Client: My target is a GntR family transcriptional regulator from Alcanivoracaceae, possibly just one domain of it. The site is a stretch of loops and helices near its N-terminus.

Target: MMTLDDFEIHDISAFPVVRFFPASLPEGYALRWEEEMNALIAQPEPFVVLLGNAEVAQETHQDRKRRTLWLKRNRDALARACKGMVGVQPNAAKRLVMQTQSAALAGLFNVPLRIVASVEEAERLGRVFLSE

Starting nanobody: EVQLVESGGGVVQPGRSLRLSCAASGFTISKHGMHWVRQAPGKGLEWIGNIFTWGYDKYNPSLKSLVTISRDDSTNTLYLQMNSLRAEDTAIYYCAKLRMRGGEPVINGPGGYWGKGTLVTVSS

In silico complex, binder last:
Amino acid sequence: MMTLDDFEIHDISAFPVVRFFPASLPEGYALRWEEEMNALIAQPEPFVVLLGNAEVAQETHQDRKRRTLWLKRNRDALARACKGMVGVQPNAAKRLVMQTQSAALAGLFNVPLRIVASVEEAERLGRVFLSE
Amino acid sequence: EVQLVESGGGVVQPGRSLRLSCAASGFTISKHGMHWVRQAPGKGLEWIGNIFTWGYDKYNPSLKSLVTISRDDSTNTLYLQMNSLRAEDTAIYYCAKLRMRGGEPVINGPGGYWGKGTLVTVSS
Repeated sequence: MMTLDDFEIHDISAFPVVRFFPASLPEGYALRWEEEMNALIAQPEPFVVLLGNAEVAQETHQDRKRRTLWLKRNRDALARACKGMVGVQPNAAKRLVMQTQSAALAGLFNVPLRIVASVEEAERLGRVFLSE
Repeated sequence: EVQLVESGGGVVQPGRSLRLSCAASGFTISKHGMHWVRQAPGKGLEWIGNIFTWGYDKYNPSLKSLVTISRDDSTNTLYLQMNSLRAEDTAIYYCAKLRMRGGEPVINGPGGYWGKGTLVTVSS
């Protein structure tokens, strides 16, 4: 069982608000990301994920493949455990593109997915998701 | 029982290299992110870098060209290689298992396990 001290990828210090920072991820991250996600969906408390500055700094093909396969295989478990995901994109043009893409993806995950302009807005919306 | 024991410190001349070791017991080093941190006399803690569980190493940008972190999973030992040492590199050097918050290691907060440190003195 993973503890608070074991997490490298996800910031769980404010659990059930889980923060994830794609811009700070080194290549090869997805194996560890997967282990941490498995721990999160295995524990009984619902949570939300906030994605700070959603531009991924470095991601290999293997990272993307591992992440995509994990999401497909764990769709139902994730939907039961995760009440929503909120991405932060301050740039209005990039945010609009991401919002359009997230709408197309909404049915694949059965988890609410929103893209907002600021961390403060994301934290507020995450708390709304947890109350529902 | 978790223990971290640093060694390899001492007096070294400027321009020379030095490798510090950190022997870990009570846990498997490869299952955790491991960090090096130093404290110069009269100064605060300065993060040097870490090695993630999958082997990727990351560094304080101001020290990146001078240091390398590695680990030996068979001996459960973390290493810090330091090159081209200068007087300002005089410090107590710690290995640590640290929490990560907001994408950054928690150096000045609760949690984590720290060794006792090893003193490196760079003197001509």

Consultant: All structures and binding effects here are computed rather than measured, and numbering runs sequentially along each chain. The nanobody's CDR2 starts against target Glu8, Ile9 and the region from Pro26 to Arg32. CDR1 hydrogen-bonds to target Asp6 and Glu8, while CDR3 reaches Leu4, Asp5, Asp11 and Ser13.

Client: I'm tempted to drop the nanobody variant with phenylalanine in place of both Tyr56 and Gly112. Would I miss a better binder?

Consultant: No, drop it; predicted binding declines. Tyr56 in CDR2 rests against target Pro26 and Glu27, while Gly112 in CDR3 has no consistent contact. The variant cannot be placed reliably, and neither replacement can be blamed alone.

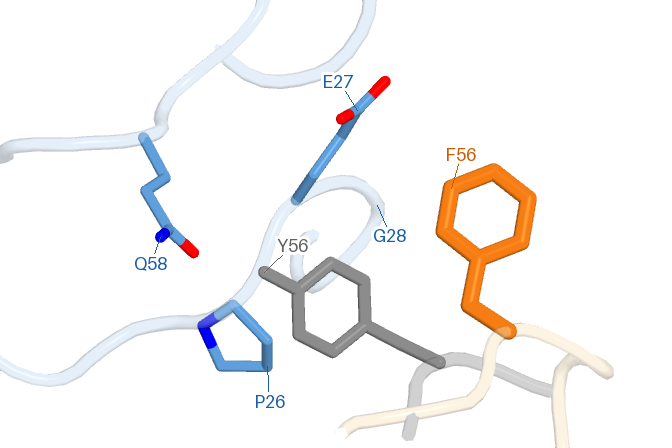
Phenylalanine in place of Tyr56 near target Pro26 and Glu27, with the old side chain gray, the new one orange and target residues blue. In every panel, a dashed line is a polar contact in that particular model; the text goes by what most predictions agree on, which may be fewer bonds.

Client: I'm planning to introduce serine in place of Met100. What happens to binding?

Consultant: It is predicted to decrease. Met100 in CDR3 only grazes target Phe7, Glu8 and Asp11, yet serine leaves the binding geometry uncertain. Such light contacts don't readily explain the loss.

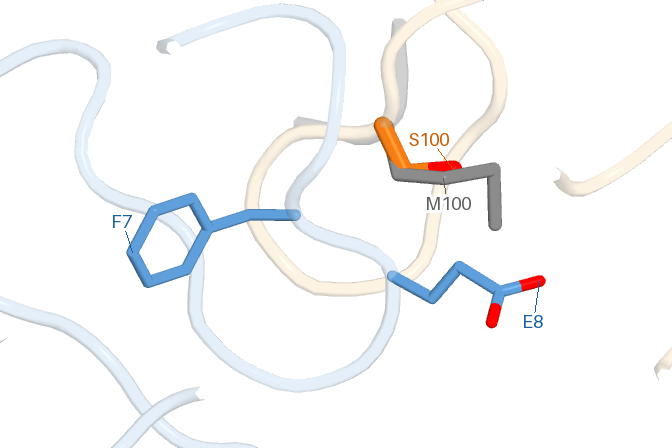
Serine in place of Met100, overlaid on the earlier pose beside target Phe7 and Glu8.

Client: Would isoleucine in place of Phe52, with histidine in place of Arg101, make a stronger or weaker candidate?

Consultant: Weaker, the predictions suggest, with no dependable pose. Phe52 in CDR2 lies against target Glu8 and Pro26, and Arg101 in CDR3 against target Ser13. Losing either the flat ring or arginine's reach could be responsible.

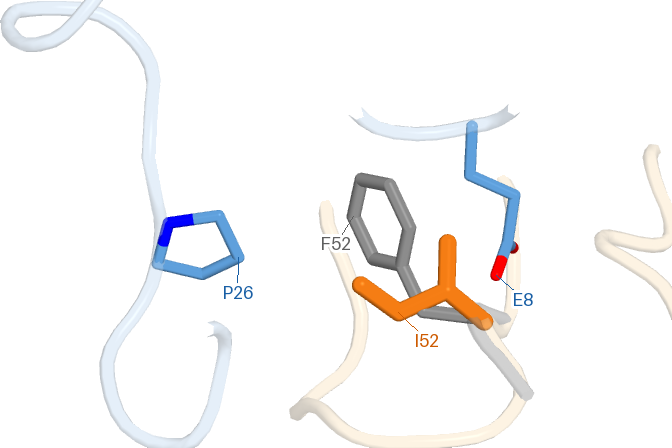
Isoleucine in place of Phe52, overlaid on the earlier pose beside target Glu8 and Pro26.

Client: Would I lose anything by skipping histidine in place of Phe52, alanine in place of Gly102 and threonine in place of Gly103, all together?

Consultant: No, expected binding falls, and the pose is unresolved. A more polar ring replaces Phe52, and CDR3 loses flexible glycines: Gly102, whose backbone hydrogen-bonds to target Asp11, and Gly103, which brushes target Phe21 and Ser24. Their effects can't be separated.

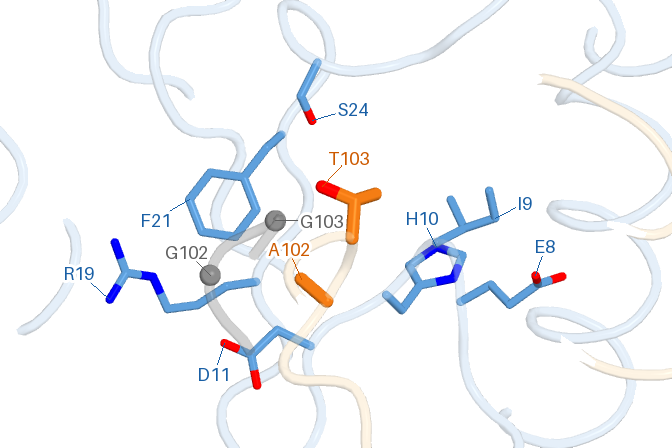
Alanine and threonine in place of Gly102 and Gly103, overlaid on the earlier pose near target Asp11, Phe21 and Ser24.

Client: What happens with alanine in place of Tyr56?

Consultant: Predicted binding increases greatly, making this the current lead. Alanine keeps the contact with target Pro26 but gives up Glu27. CDR3 also shifts: Gly103 gains a backbone-to-backbone hydrogen bond with target Glu8, while packing on target Asp5 and Ser13 and the bond to Asp11 go. Removing the bulky ring may let the loops settle more favorably.

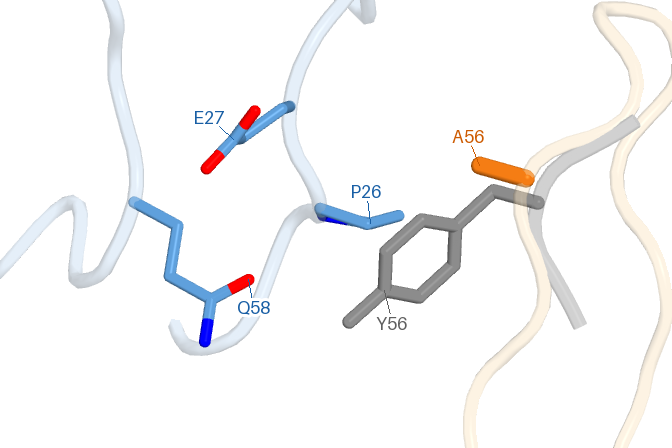
Alanine in place of Tyr56, near target Pro26 and Glu27.

Client: Is that lead stronger or weaker with isoleucine in place of Gly102?

Consultant: Far weaker, by prediction, with no reliable placement. Gly102 skims target Ile9, Asp11, Phe21 and their neighbors. A branched side chain may not fit there, or the loop may need glycine's backbone freedom.

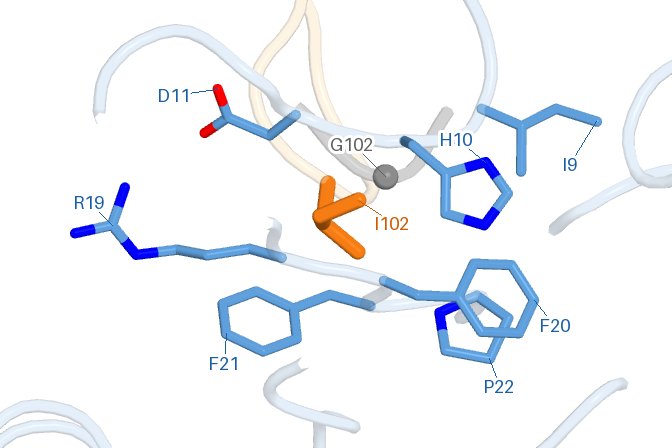
Isoleucine in place of Gly102, overlaid on the earlier pose near target Ile9, Asp11 and Phe21.

Client: I might omit the variant with proline in place of Thr28, serine in place of Gly33 and aspartate in place of Gly109. Would I miss a better binder?

Consultant: Yes, keep it; it is predicted to bind better and becomes the current lead. Binder positions 28 in CDR1 and 109 in CDR3 make no lasting contact before or after, and CDR1's Ser33 grazes target Glu8 as glycine does. Elsewhere, binder Thr53 gains a hydrogen bond to target Arg32, binder Arg101 regains target Ser13, and binder Trp54 trades target Pro26 through Gly28 for Glu8. These contacts don't single out a cause.

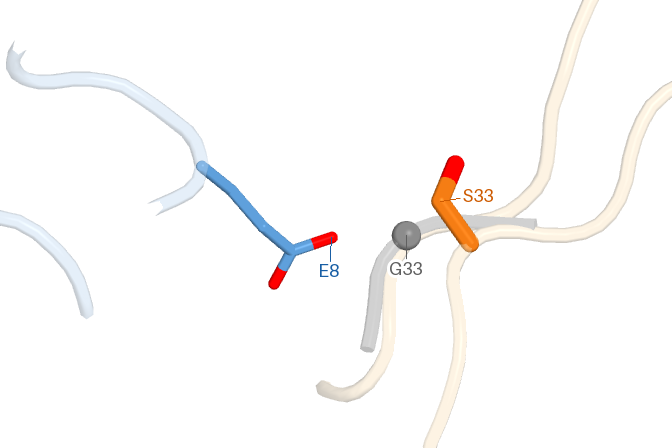
Serine in place of Gly33, beside target Glu8.

Client: Suppose I introduce valine in place of Phe52. How does binding respond?

Consultant: It drops sharply in the prediction, and no convincing pose emerges. Valine is hydrophobic too, but probably too short to cover target Glu8 and Pro26 as the ring does.

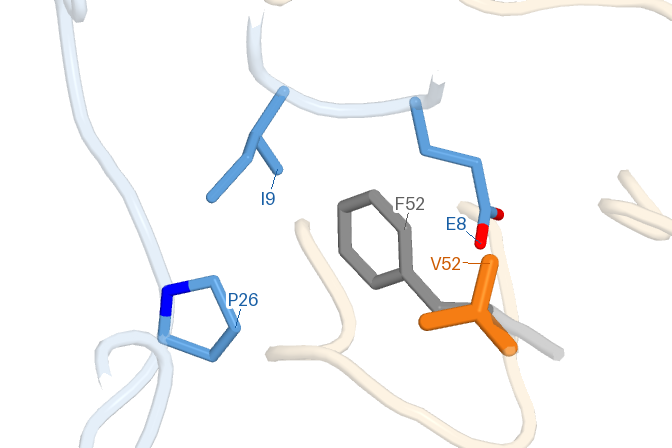
Valine in place of Phe52, overlaid on the earlier pose near target Glu8, Ile9 and Pro26.

Client: Would tryptophan in place of Phe52, plus serine in place of Thr53, be stronger or weaker?

Consultant: Weaker, as modelled. Tryptophan still covers target Glu8 and Pro26. Serine keeps the hydrogen bonds to target Glu8 but loses threonine's packing there and its bond to Arg32. Binder Lys58 and Gly102 also lose hydrogen bonds, to target Ser24 and Glu8 respectively. Either the larger ring or the missing methyl group could be the cost.

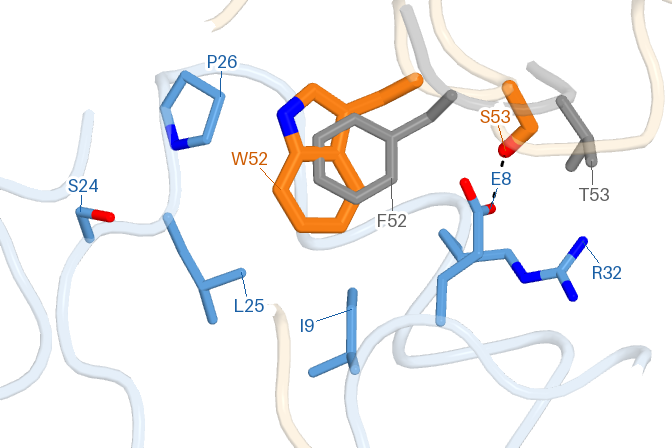
Tryptophan and serine in place of Phe52 and Thr53, near target Glu8, Pro26 and Arg32.

Client: Consider asparagine in place of Ser33, serine in place of Trp54 and phenylalanine in place of Gly102. Would dropping that variant cost me a better binder?

Consultant: No, computed binding declines steeply, without a trustworthy pose. Binder Ser33 only brushes target Glu8, but CDR2's Trp54 presses on target Glu8, Ile9 and Arg32, and binder Gly102 shares a backbone hydrogen bond with that glutamate. Lost aromatic surface and crowding in CDR3 are both plausible causes.

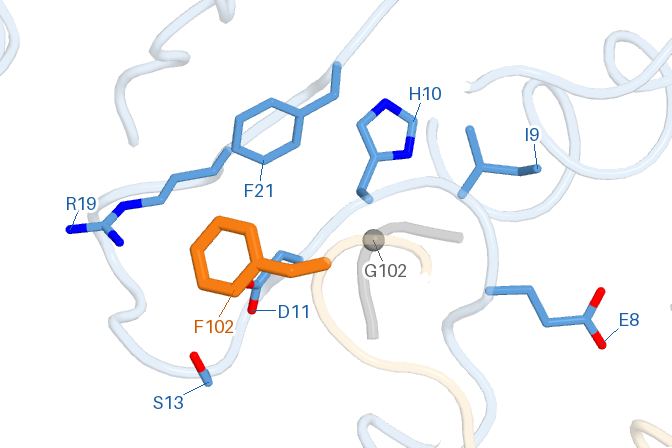
Phenylalanine in place of Gly102, near target Glu8, Asp11 and Phe21.

Client: I'm planning lysine in place of Arg99 and asparagine in place of Gly112. What happens?

Consultant: Predicted binding rises greatly, and this becomes the current lead. In CDR3, lysine keeps arginine's salt bridge to target Asp5 and adds packing against it, while position 112 still lacks a steady contact. Binder Ser33, Phe52 and Trp54 gain packing on target Glu8, Leu25 and Pro26 respectively, though some contacts go, including the hydrogen bond to target Arg32. The slimmer lysine may fit better, but its effect isn't isolated.

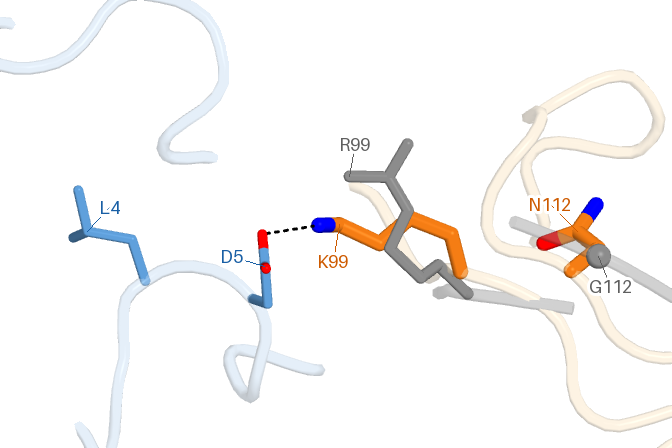
Lysine and asparagine in place of Arg99 and Gly112, with target Leu4 and Asp5.

Client: Does lysine in place of Gly102 give a stronger or weaker candidate?

Consultant: A much weaker one, according to the predictions. Glycine lightly touches target Glu8 through Asp11. Lysine leans on that aspartate but brings its positive charge near target Arg19. Repulsion may contribute, though uncharged isoleucine also fares badly, suggesting a broader need for glycine's size or flexibility.

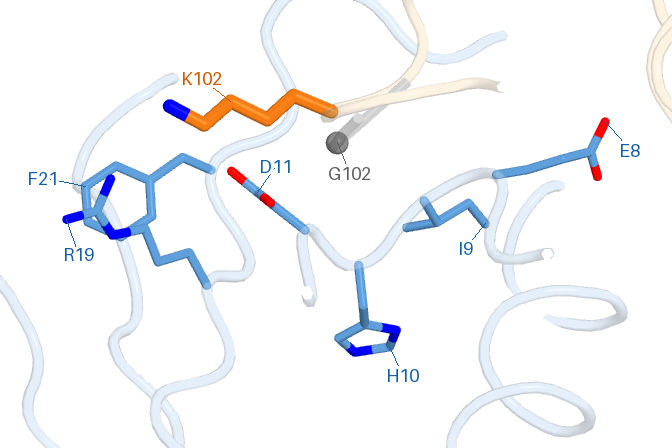
Lysine in place of Gly102, near target Asp11 and Arg19.

Client: If I leave out serine in place of Asp57, am I missing a better binder?

Consultant: No, it is expected to bind about the same, so the current lead keeps Asp57. Either residue at this CDR2 position just grazes target Pro26, and new packing of binder Lys58 on target Ser24 brings no evident benefit.

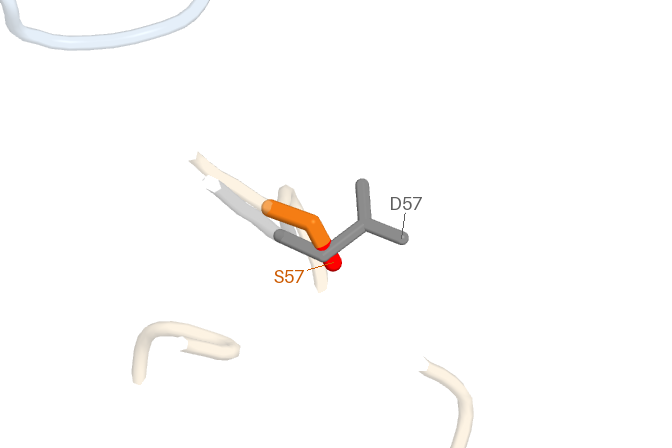
Serine in place of Asp57, with no target residue close enough to draw.

Client: What happens if I combine serine in place of Thr53, alanine in place of Trp54 and tryptophan in place of Glu104?

Consultant: Modelled binding decreases greatly. Binder Trp54 spreads across target Ile9, Pro26, Gly28, Tyr29 and Arg32 and hydrogen-bonds to Glu27's backbone; alanine scarcely reaches Gly28. Serine bonds to target Glu8 and Arg32 but loses threonine's packing, and replacing CDR3's Glu104 removes a hydrogen bond to target Ser24. The missing Trp54 ring is a likely contributor, though it isn't removed alone.

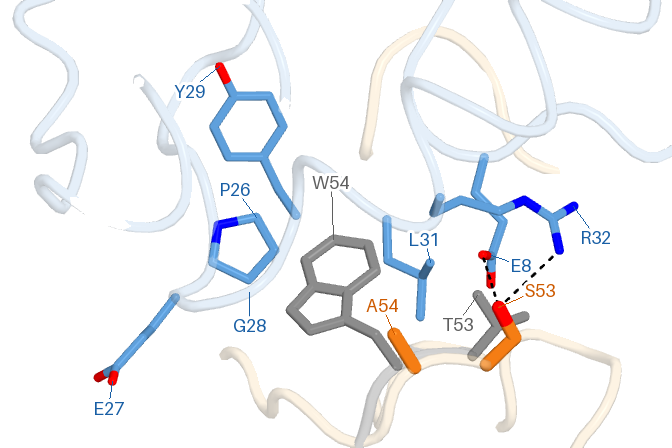
Alanine and serine in place of Trp54 and Thr53, near target Glu8, Gly28, Tyr29 and Arg32.

Client: Would isoleucine in place of Ser33, asparagine in place of Lys99 and threonine in place of Met100 together be stronger or weaker?

Consultant: Far weaker, the computation suggests, with no settled pose. Binder Ser33 and Met100 both sit against target Glu8, where branched replacements may fit poorly, and neutral asparagine cannot keep the salt bridge to target Asp5. Any of these could matter.

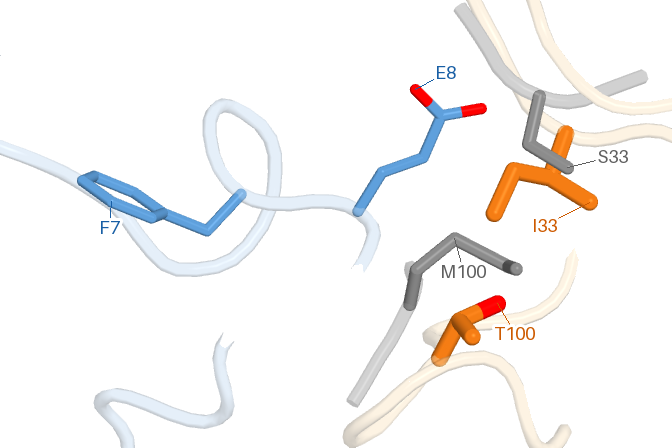
Threonine and isoleucine in place of Met100 and Ser33, near target Phe7 and Glu8.

Client: Which design ranks highest overall?

Consultant: The current lead, predicted to bind far better than the start. It carries Pro28, Ser33, Ala56, Lys99, Asp109 and Asn112.

Its sequence: EVQLVESGGGVVQPGRSLRLSCAASGFPISKHSMHWVRQAPGKGLEWIGNIFTWGADKYNPSLKSLVTISRDDSTNTLYLQMNSLRAEDTAIYYCAKLKMRGGEPVINDPGNYWGKGTLVTVSS

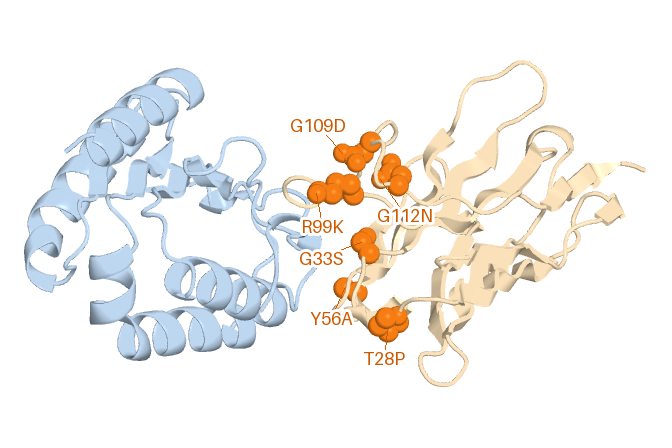
The final complex, with the target pale blue, the binder pale orange and side chains that differ from the start as orange spheres.

Client: So what does this target want from a binder?

Consultant: The predictions favor surrounding target Glu8, with packing from binder Ser33, Phe52, Thr53 and Met100, and hydrogen bonds from binder Thr53 and the Gly103 backbone. In CDR2, they favor phenylalanine at 52, tryptophan's broad ring at 54 against target Ile9 and the Pro26 to Arg32 region, and a small side chain at 56. In CDR3, the preferred design pairs a positive lysine at 99 with target Asp5, rests Arg101 on target Asp11 and Ser13, and hydrogen-bonds Glu104 to target Ser24.

The clearest things to avoid are shrinking binder Phe52 or Met100 and putting a bulky or positive side chain at Gly102. Removing the binder's Trp54 ring, Thr53 methyl group or Lys99 charge also looks unfavorable, although that evidence comes only from combined replacements.